# A nanobody against a bacterial phosphohexomutase domain

The target comes from a bacterial protein containing an alpha-D-phosphohexomutase C-terminal domain: MIQEVYDVVGSFAMGRIDLHITEEIKQTVLANCKAGKYASFGNYTIEKVEDLDGFKFHLGNGEWVMIRASGTEPVLRVYSESSTQEKAEAILQACKHTILA

The starting binder is a nanobody (VHH): QVQLVESGGGLVQAGGSLRLSCAASGFTFSVWRMEWYRQAPGKEREGVALIEGSGHGTRYADSVKGRFTISRDNAKNTVYLQMNSLKPEDTAVYYCNVFALSPDDGFAPYWGQGTQVTVSA

Computed backbone of the complex, before any changes:
Amino acid sequence: MIQEVYDVVGSFAMGRIDLHITEEIKQTVLANCKAGKYASFGNYTIEKVEDLDGFKFHLGNGEWVMIRASGTEPVLRVYSESSTQEKAEAILQACKHTILA
Amino acid sequence: QVQLVESGGGLVQAGGSLRLSCAASGFTFSVWRMEWYRQAPGKEREGVALIEGSGHGTRYADSVKGRFTISRDNAKNTVYLQMNSLKPEDTAVYYCNVFALSPDDGFAPYWGQGTQVTVSA
Repeated sequence: MIQEVYDVVGSFAMGRIDLHITEEIKQTVLANCKAGKYASFGNYTIEKVEDLDGFKFHLGNGEWVMIRASGTEPVLRVYSESSTQEKAEAILQACKHTILA
Repeated sequence: QVQLVESGGGLVQAGGSLRLSCAASGFTFSVWRMEWYRQAPGKEREGVALIEGSGHGTRYADSVKGRFTISRDNAKNTVYLQMNSLKPEDTAVYYCNVFALSPDDGFAPYWGQGTQVTVSA
């Protein structure tokens, strides 16, 4: 599910996808995030990672993708922000393909 | 819960200055971009300035560039808007805003109640 959020200072779109996975895969992805395994998501180079609230991967030019665990379900929530809905969705799919590969 | 409280508004003559503050709580302040908006009577709410979580990046509406400066103090969980060379056209209610993760795992916009800025000729 992708929720559109419009930012009044410039155009921003946000996306969200819930990845329903096994607990084993969920923990493997989280361990990979913590270990710094990911250098890119598809064609998006990761420039910086913040881990104060999930794992937020900065992609440059105000774009980012965040992976956050559900505390009680075998679900990883992935969020993105970009200038358009199409770009926000592309970031989500690139992240999904990388972490589930 | 996320709370945003603006202060520092008031009445000022054209050419004057005001500094607005927005005290924030209930979320991981330093992670999220903070924004200032304003709404004049009979107009749509418009963006004024934004600042990235680290404080490294700022953007401004063309109408305020060179006159307004956004800043943040992550140790005090506060964002500021320094407004110089004020014009009657700057008269509005000023709001701070954040799009942050809520406790229920969703993005939501959070707004303060606003502070009135009135610039007299």

The site is a set of strands with adjoining loops. On the target, Met14, Trp64, Met66 and Tyr79 offer nonpolar surface, and Arg16, Arg68 and Arg77 supply positive charge. One loop carries Val9 and Phe12, and another holds Leu52 between Asp51 and Asp53. All structures and effects here come from a prediction model, and real binding may differ.

Numbering runs sequentially along each chain, without an antibody scheme. Every replacement is in the binder, and each mutant is built on and compared with the baseline, the best design up to that point.

## CDR3 over the strands

Phe107 to Ser is predicted to diminish binding. The ring lies against the target's Met14, Trp64 and Tyr79, and with serine the model cannot place the binder reliably. A small hydroxyl side chain probably leaves this nonpolar patch uncovered.

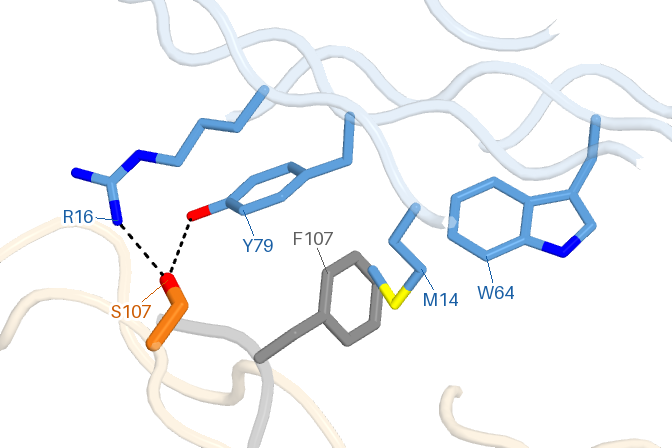
Phe107 to Ser near Met14, Trp64 and Tyr79, with the old side chain gray, the new one orange and target residues blue. In every panel, a dashed line is a polar contact in that particular model; the text goes by what most predictions agree on, which may be fewer bonds.

The mutant combining Glu46 to Trp with Phe107 to Pro is less likely to bind, by the model. Framework Glu46 has no lasting target contact, while proline removes the same ring and constrains the CDR3 backbone. No dependable pose emerges, and the two effects cannot be separated.

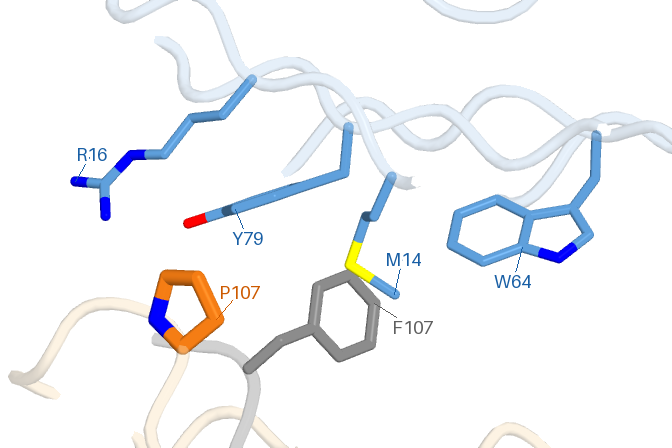
Phe107 to Pro beside the target's Met14, Arg16, Trp64 and Tyr79.

## CDR1 and the Leu52 loop

Val31 to Trp is predicted to boost binding greatly. Valine touches the target's Leu52 and makes a backbone hydrogen bond to Lys56. Tryptophan keeps both, spreads along the whole stretch from Glu50 to Lys56, and reaches Met66. The binder's Trp32 also gains the target's Met14. The broad indole seems to cover surface that valine cannot reach, and this mutant becomes the baseline.

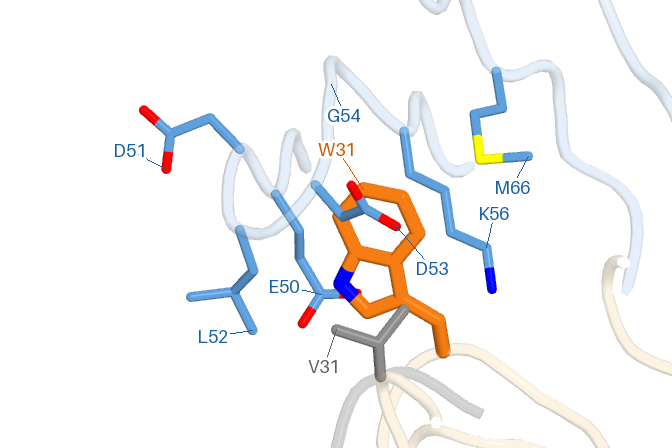
Val31 to Trp with the target's Glu50 to Gly54, Lys56 and Met66.

## The arginine patch and neighboring contacts

Leu101 to Met with Asp105 to Phe is predicted to be severely damaging. Leu101 rests against the target's Arg68 and Tyr79. Asp105 forms salt bridges with Arg68 and Arg77, and backbone hydrogen bonds with Arg16 and Tyr79. The mutant has no reliable pose. Losing a polar partner for the arginines is a plausible cause, though methionine may contribute.

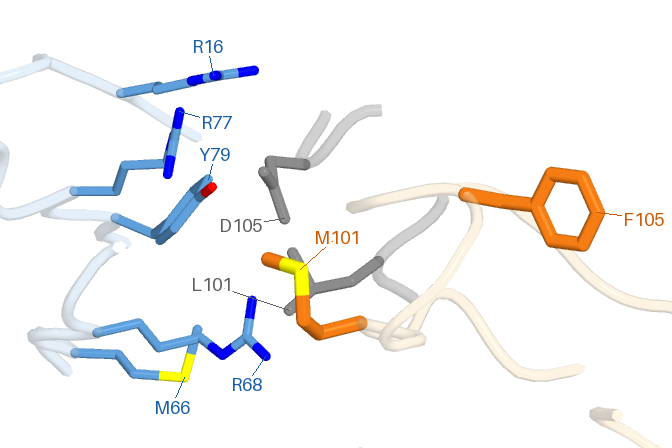
Leu101 to Met and Asp105 to Phe among the target's Arg16, Arg68, Arg77 and Tyr79.

Pairing Thr28 to Ile with Phe107 to Met makes the nanobody far less likely to bind, by the model. Thr28 touches the target's Leu52, and Phe107 in this baseline meets Gln3, Met14, Gly15 and Tyr79. Both new side chains are nonpolar, yet the placement becomes uncertain, so hydrophobicity alone appears insufficient.

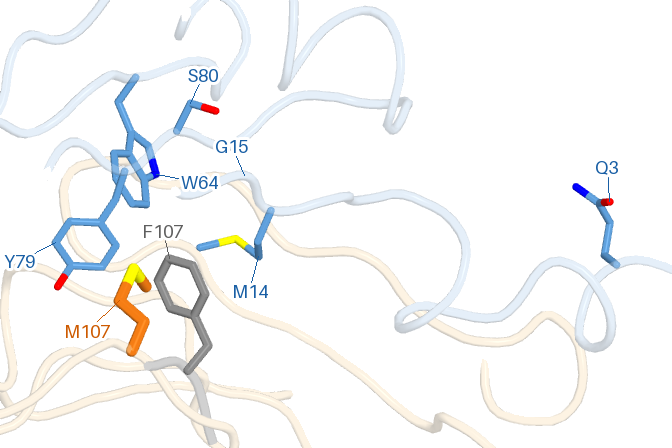
Phe107 to Met near the target's Gln3, Met14, Gly15 and Tyr79.

Leu50 to Ile together with Leu101 to Tyr is predicted to diminish binding sharply. The binder's Leu50 contacts the target's Val9 and Phe12, and Leu101 contacts Arg68 and Tyr79. The model finds no convincing arrangement for the mutant. Either isoleucine's branching near the backbone or tyrosine's bulk could spoil the fit.

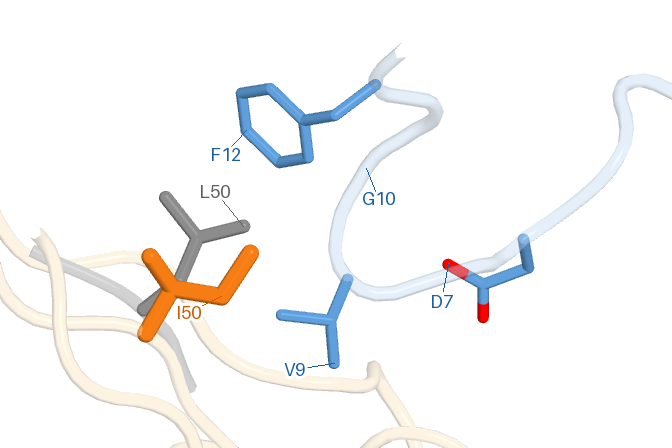
Leu50 to Ile beside the target's Val9, Gly10 and Phe12.

Ala49 to Gly with Asp105 to Asn is predicted to be very damaging, and leaves the pose unresolved. Ala49 makes no steady target contact, but glycine could loosen the framework. Asparagine keeps aspartate's shape without the charge that pairs with the target's Arg68 and Arg77. Neither replacement can be blamed individually.

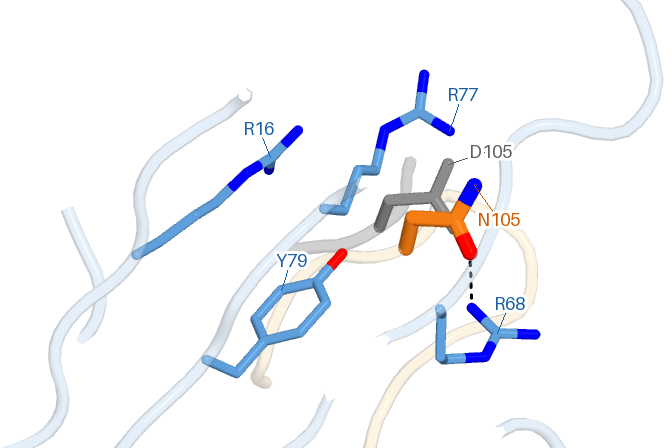
Asp105 to Asn with the target's Arg16, Arg68, Arg77 and Tyr79.

## Positions 31 and 107 on either side of the site

With Trp31 to Arg and Gly106 to Gln, the binder is much less likely to bind, by the model, and cannot be positioned with confidence. Arginine might seem suited to the target's acidic Glu50, Asp51 and Asp53, but it gives up the ring against Leu52 and Met66. Gly106 only grazes the target's Arg16, though its flexibility may matter to CDR3.

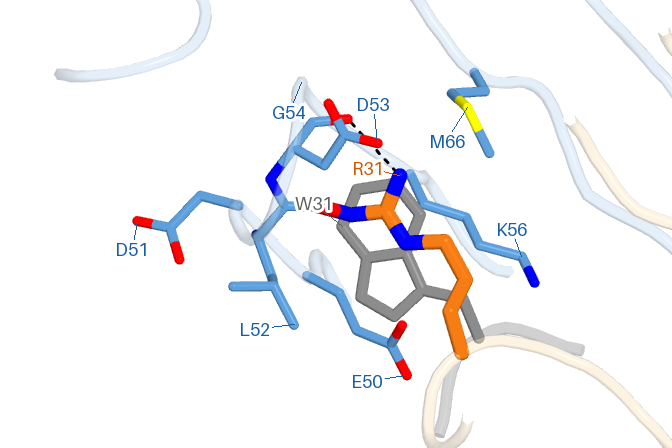
Trp31 to Arg along the target's Glu50 to Gly54, Lys56 and Met66.

Phe107 to Leu, on its own, is predicted to diminish binding greatly. Phenylalanine contacts the target's Met14, Gly15 and Tyr79 and makes a backbone hydrogen bond to Gln3, whereas leucine yields no trustworthy pose. In this baseline, the smaller side chain apparently cannot stand in for the ring.

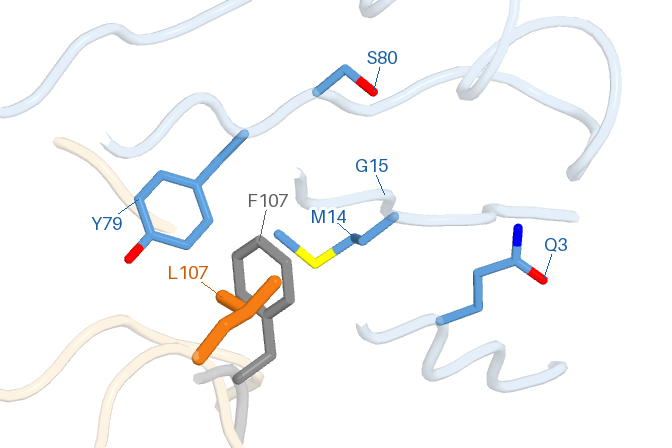
Phe107 to Leu near the target's Gln3, Met14, Gly15 and Tyr79.

Trp31 to Phe plus Ala49 to Lys is predicted to be damaging. Phenylalanine retains the target's Glu50, Leu52, Asp53 and Met66 and the backbone bond to Lys56, but lets go of Asp51, Gly54 and Phe55. The binder's Trp32 also loses the target's Met14. The smaller ring is a likely cause, although Lys49, which has no steady target contact, could act indirectly.

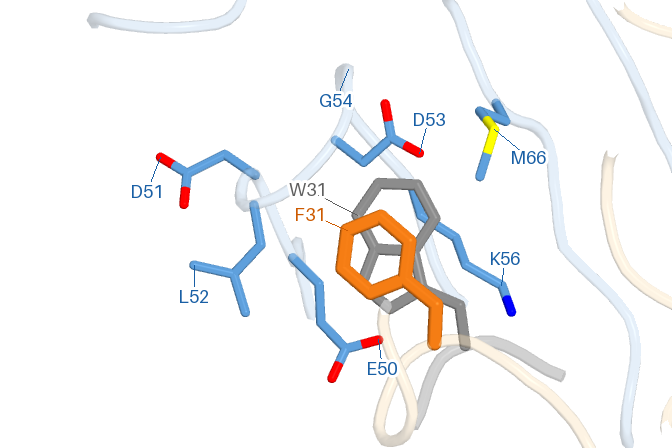
Trp31 to Phe with the target's Glu50 to Gly54, Lys56 and Met66.

## CDR2 and CDR3 from Val9 to the arginines

Leu50 to His with Phe99 to Met is predicted to be advantageous. Histidine preserves the contacts with the target's Val9 and Phe12 and adds a hydrogen bond to the Val9 backbone, while the binder's Arg59 loses its own bond there. Position 99 trades the target's Val5 for Tyr6 and Met14. A polar ring may suit the loop's exposed backbone, and flexible methionine may fit better against Met14. Credit belongs to the pair, and both enter the baseline.

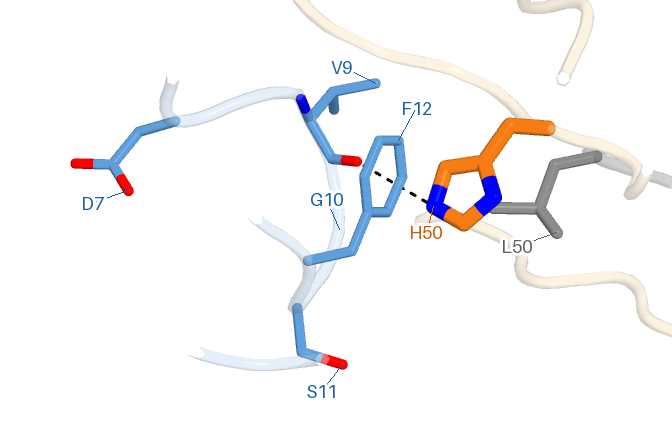
Leu50 to His beside the target's Val9, Gly10 and Phe12.

The mutant carrying Asp105 to Asn and Phe107 to Leu is more likely to bind, by the model, and becomes the baseline. Asparagine exchanges the salt bridges for a hydrogen bond to the target's Arg68, still leans on Arg77, and keeps the backbone bonds to Arg16 and Tyr79. Leucine holds Met14 and Tyr79 but releases Tyr6 and Gly15.

These contacts do not explain the gain. Both replacements appeared earlier in mutants that fared badly, so their value may depend on each other or on the binder's His50 and Met99.

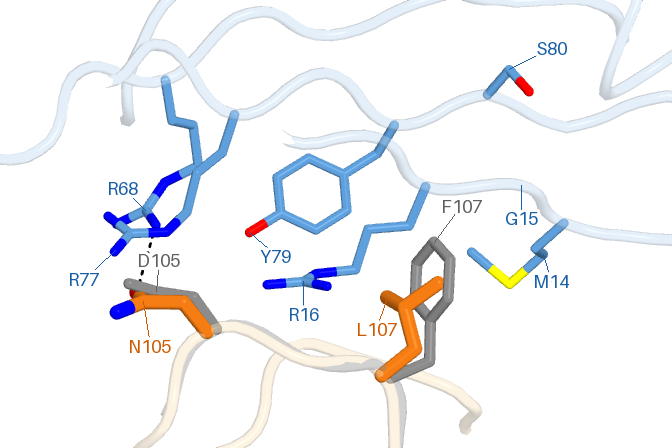
Asp105 to Asn and Phe107 to Leu with the target's Met14, Arg16, Arg68, Arg77 and Tyr79.

## The CDR3 and CDR1 contact points

Leu107 to Asn is predicted to diminish binding steeply. Leucine covers the target's Met14 and Tyr79, whereas the similarly sized amide merely brushes Arg16. The binder's Met99 also loses Met14, and Leu101 loses Arg68 and Tyr79, although Thr28 gains a hydrogen bond to the target's Asp53. This suggests that a nonpolar residue at 107 helps seat the rest of CDR3.

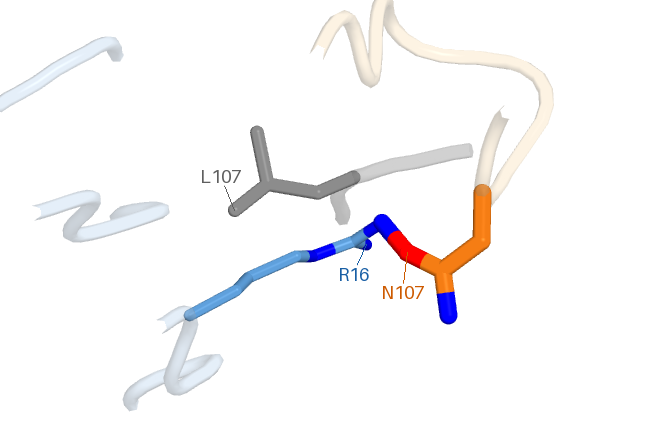
Leu107 to Asn near the target's Arg16, with the old binder superimposed on the new pose.

For Trp31 to Ile, the prediction is a heavily damaging effect. Isoleucine keeps the target's Glu50 and Leu52 and the backbone bond to Lys56, but no longer reaches Asp51, Asp53 or Met66. The binder's Trp32 and Glu35 lose the target's Met14 and Phe12, respectively. This single replacement points to the importance of the indole's breadth.

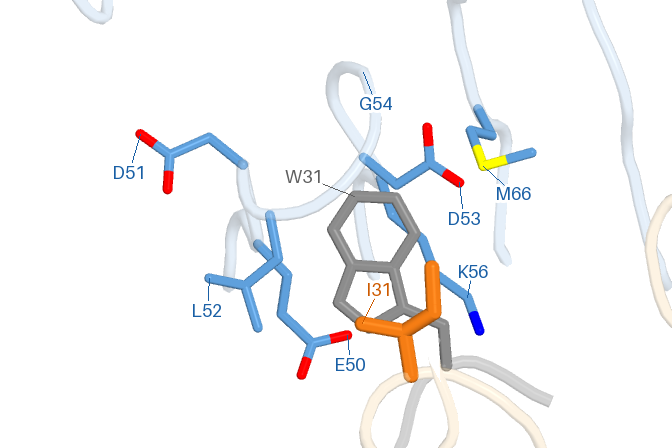
Trp31 to Ile with the target's Glu50 to Gly54, Lys56 and Met66.

Asn105 to Glu leaves the nanobody less likely to bind, by the model. Although the nearby target arginines should welcome an acid, glutamate makes no steady contact, and the bonds to Arg16, Arg68 and Tyr79 disappear. Since aspartate does engage this patch, the extra length is a more likely problem than the charge.

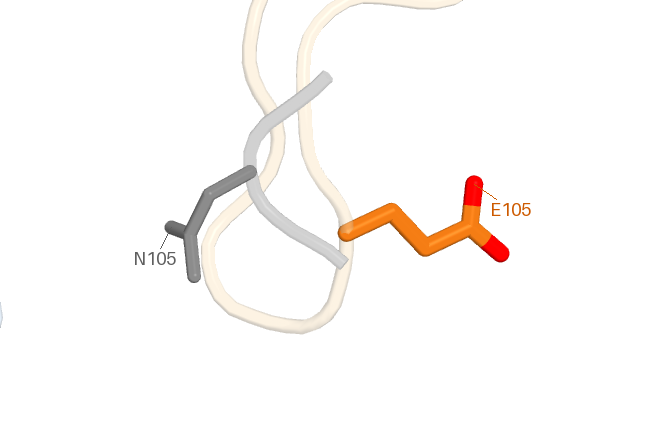
Asn105 to Glu, with the old binder superimposed on the new pose and no target residue close enough to draw.

Reverting both Trp31 to Val and His50 to Leu is predicted to diminish binding substantially. Valine retains only the backbone bond to the target's Lys56. Leucine still meets Val9 and Phe12 but lacks histidine's hydrogen bond, which in this baseline goes to the Gly10 backbone. Both losses may contribute.

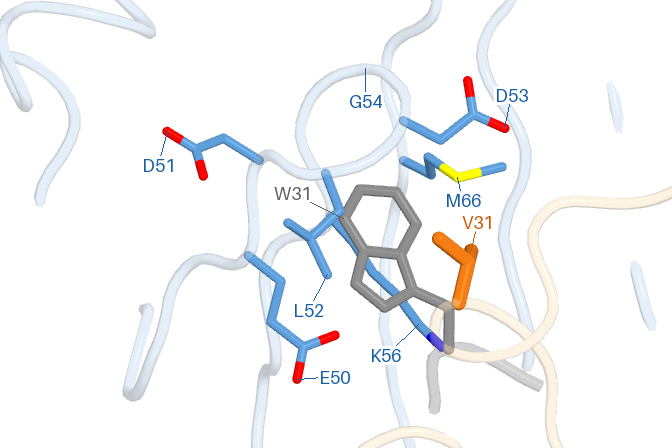
Trp31 to Val alongside the target's Glu50 to Gly54, Lys56 and Met66.

Trp31 to Lys with Leu107 to Glu is predicted to be highly damaging, and no credible pose remains. Charged side chains replace both the ring against the target's Leu52 and Met66 and the leucine against Met14 and Tyr79, probably weakening both nonpolar patches.

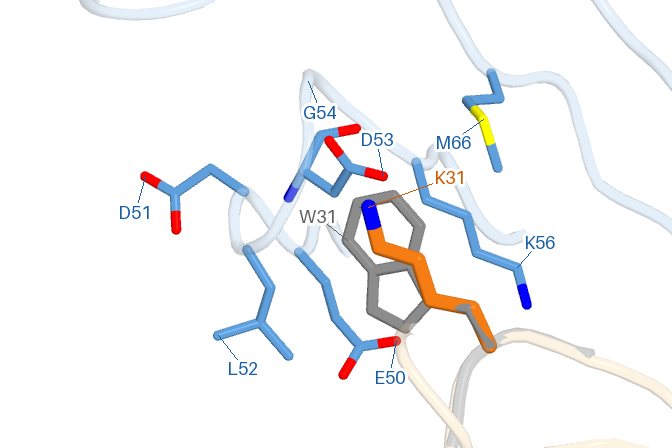
Trp31 to Lys near the target's Glu50 to Gly54, Lys56 and Met66, with the mutant superimposed on the earlier design's pose.

## The resulting interface

The best design carries Trp31, His50, Met99, Asn105 and Leu107: QVQLVESGGGLVQAGGSLRLSCAASGFTFSWWRMEWYRQAPGKEREGVAHIEGSGHGTRYADSVKGRFTISRDNAKNTVYLQMNSLKPEDTAVYYCNVMALSPDNGLAPYWGQGTQVTVSA

It is far more likely to bind than the starting nanobody, by the model, although confidence in its interface is only moderate.

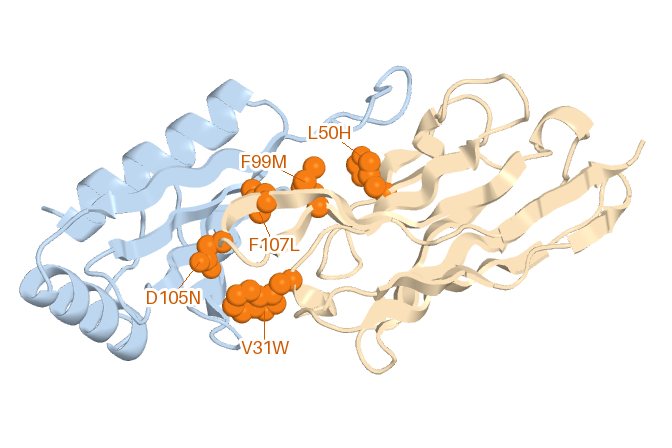
The final complex, with the target pale blue, the binder pale orange and side chains that differ from the start as orange spheres.

The predictions most clearly favor tryptophan at binder position 31, spanning the target's Leu52 loop and Met66. Beside it, the binder's Trp32 covers the target's Met14, Trp64 and Met66, and Arg33 pairs with Glu81, though neither was varied. His50, which combines nonpolar contact with a hydrogen bond to the target's Val9 loop, is favored together with Met99.

In CDR3, the model prefers a nonpolar side chain at 107 over the target's Met14 and Tyr79, with Leu101 retained nearby. Position 105 suits a short polar side chain that engages the arginines while its backbone bonds to Arg16 and Tyr79. Asn105 and Leu107 are favored only as a pair, in the presence of His50 and Met99.

The predictions argue against smaller or charged side chains at 31, polar ones at 107, and longer ones at 105. They also suggest that a replacement disfavored in one baseline can be worth trying again once its neighbors change.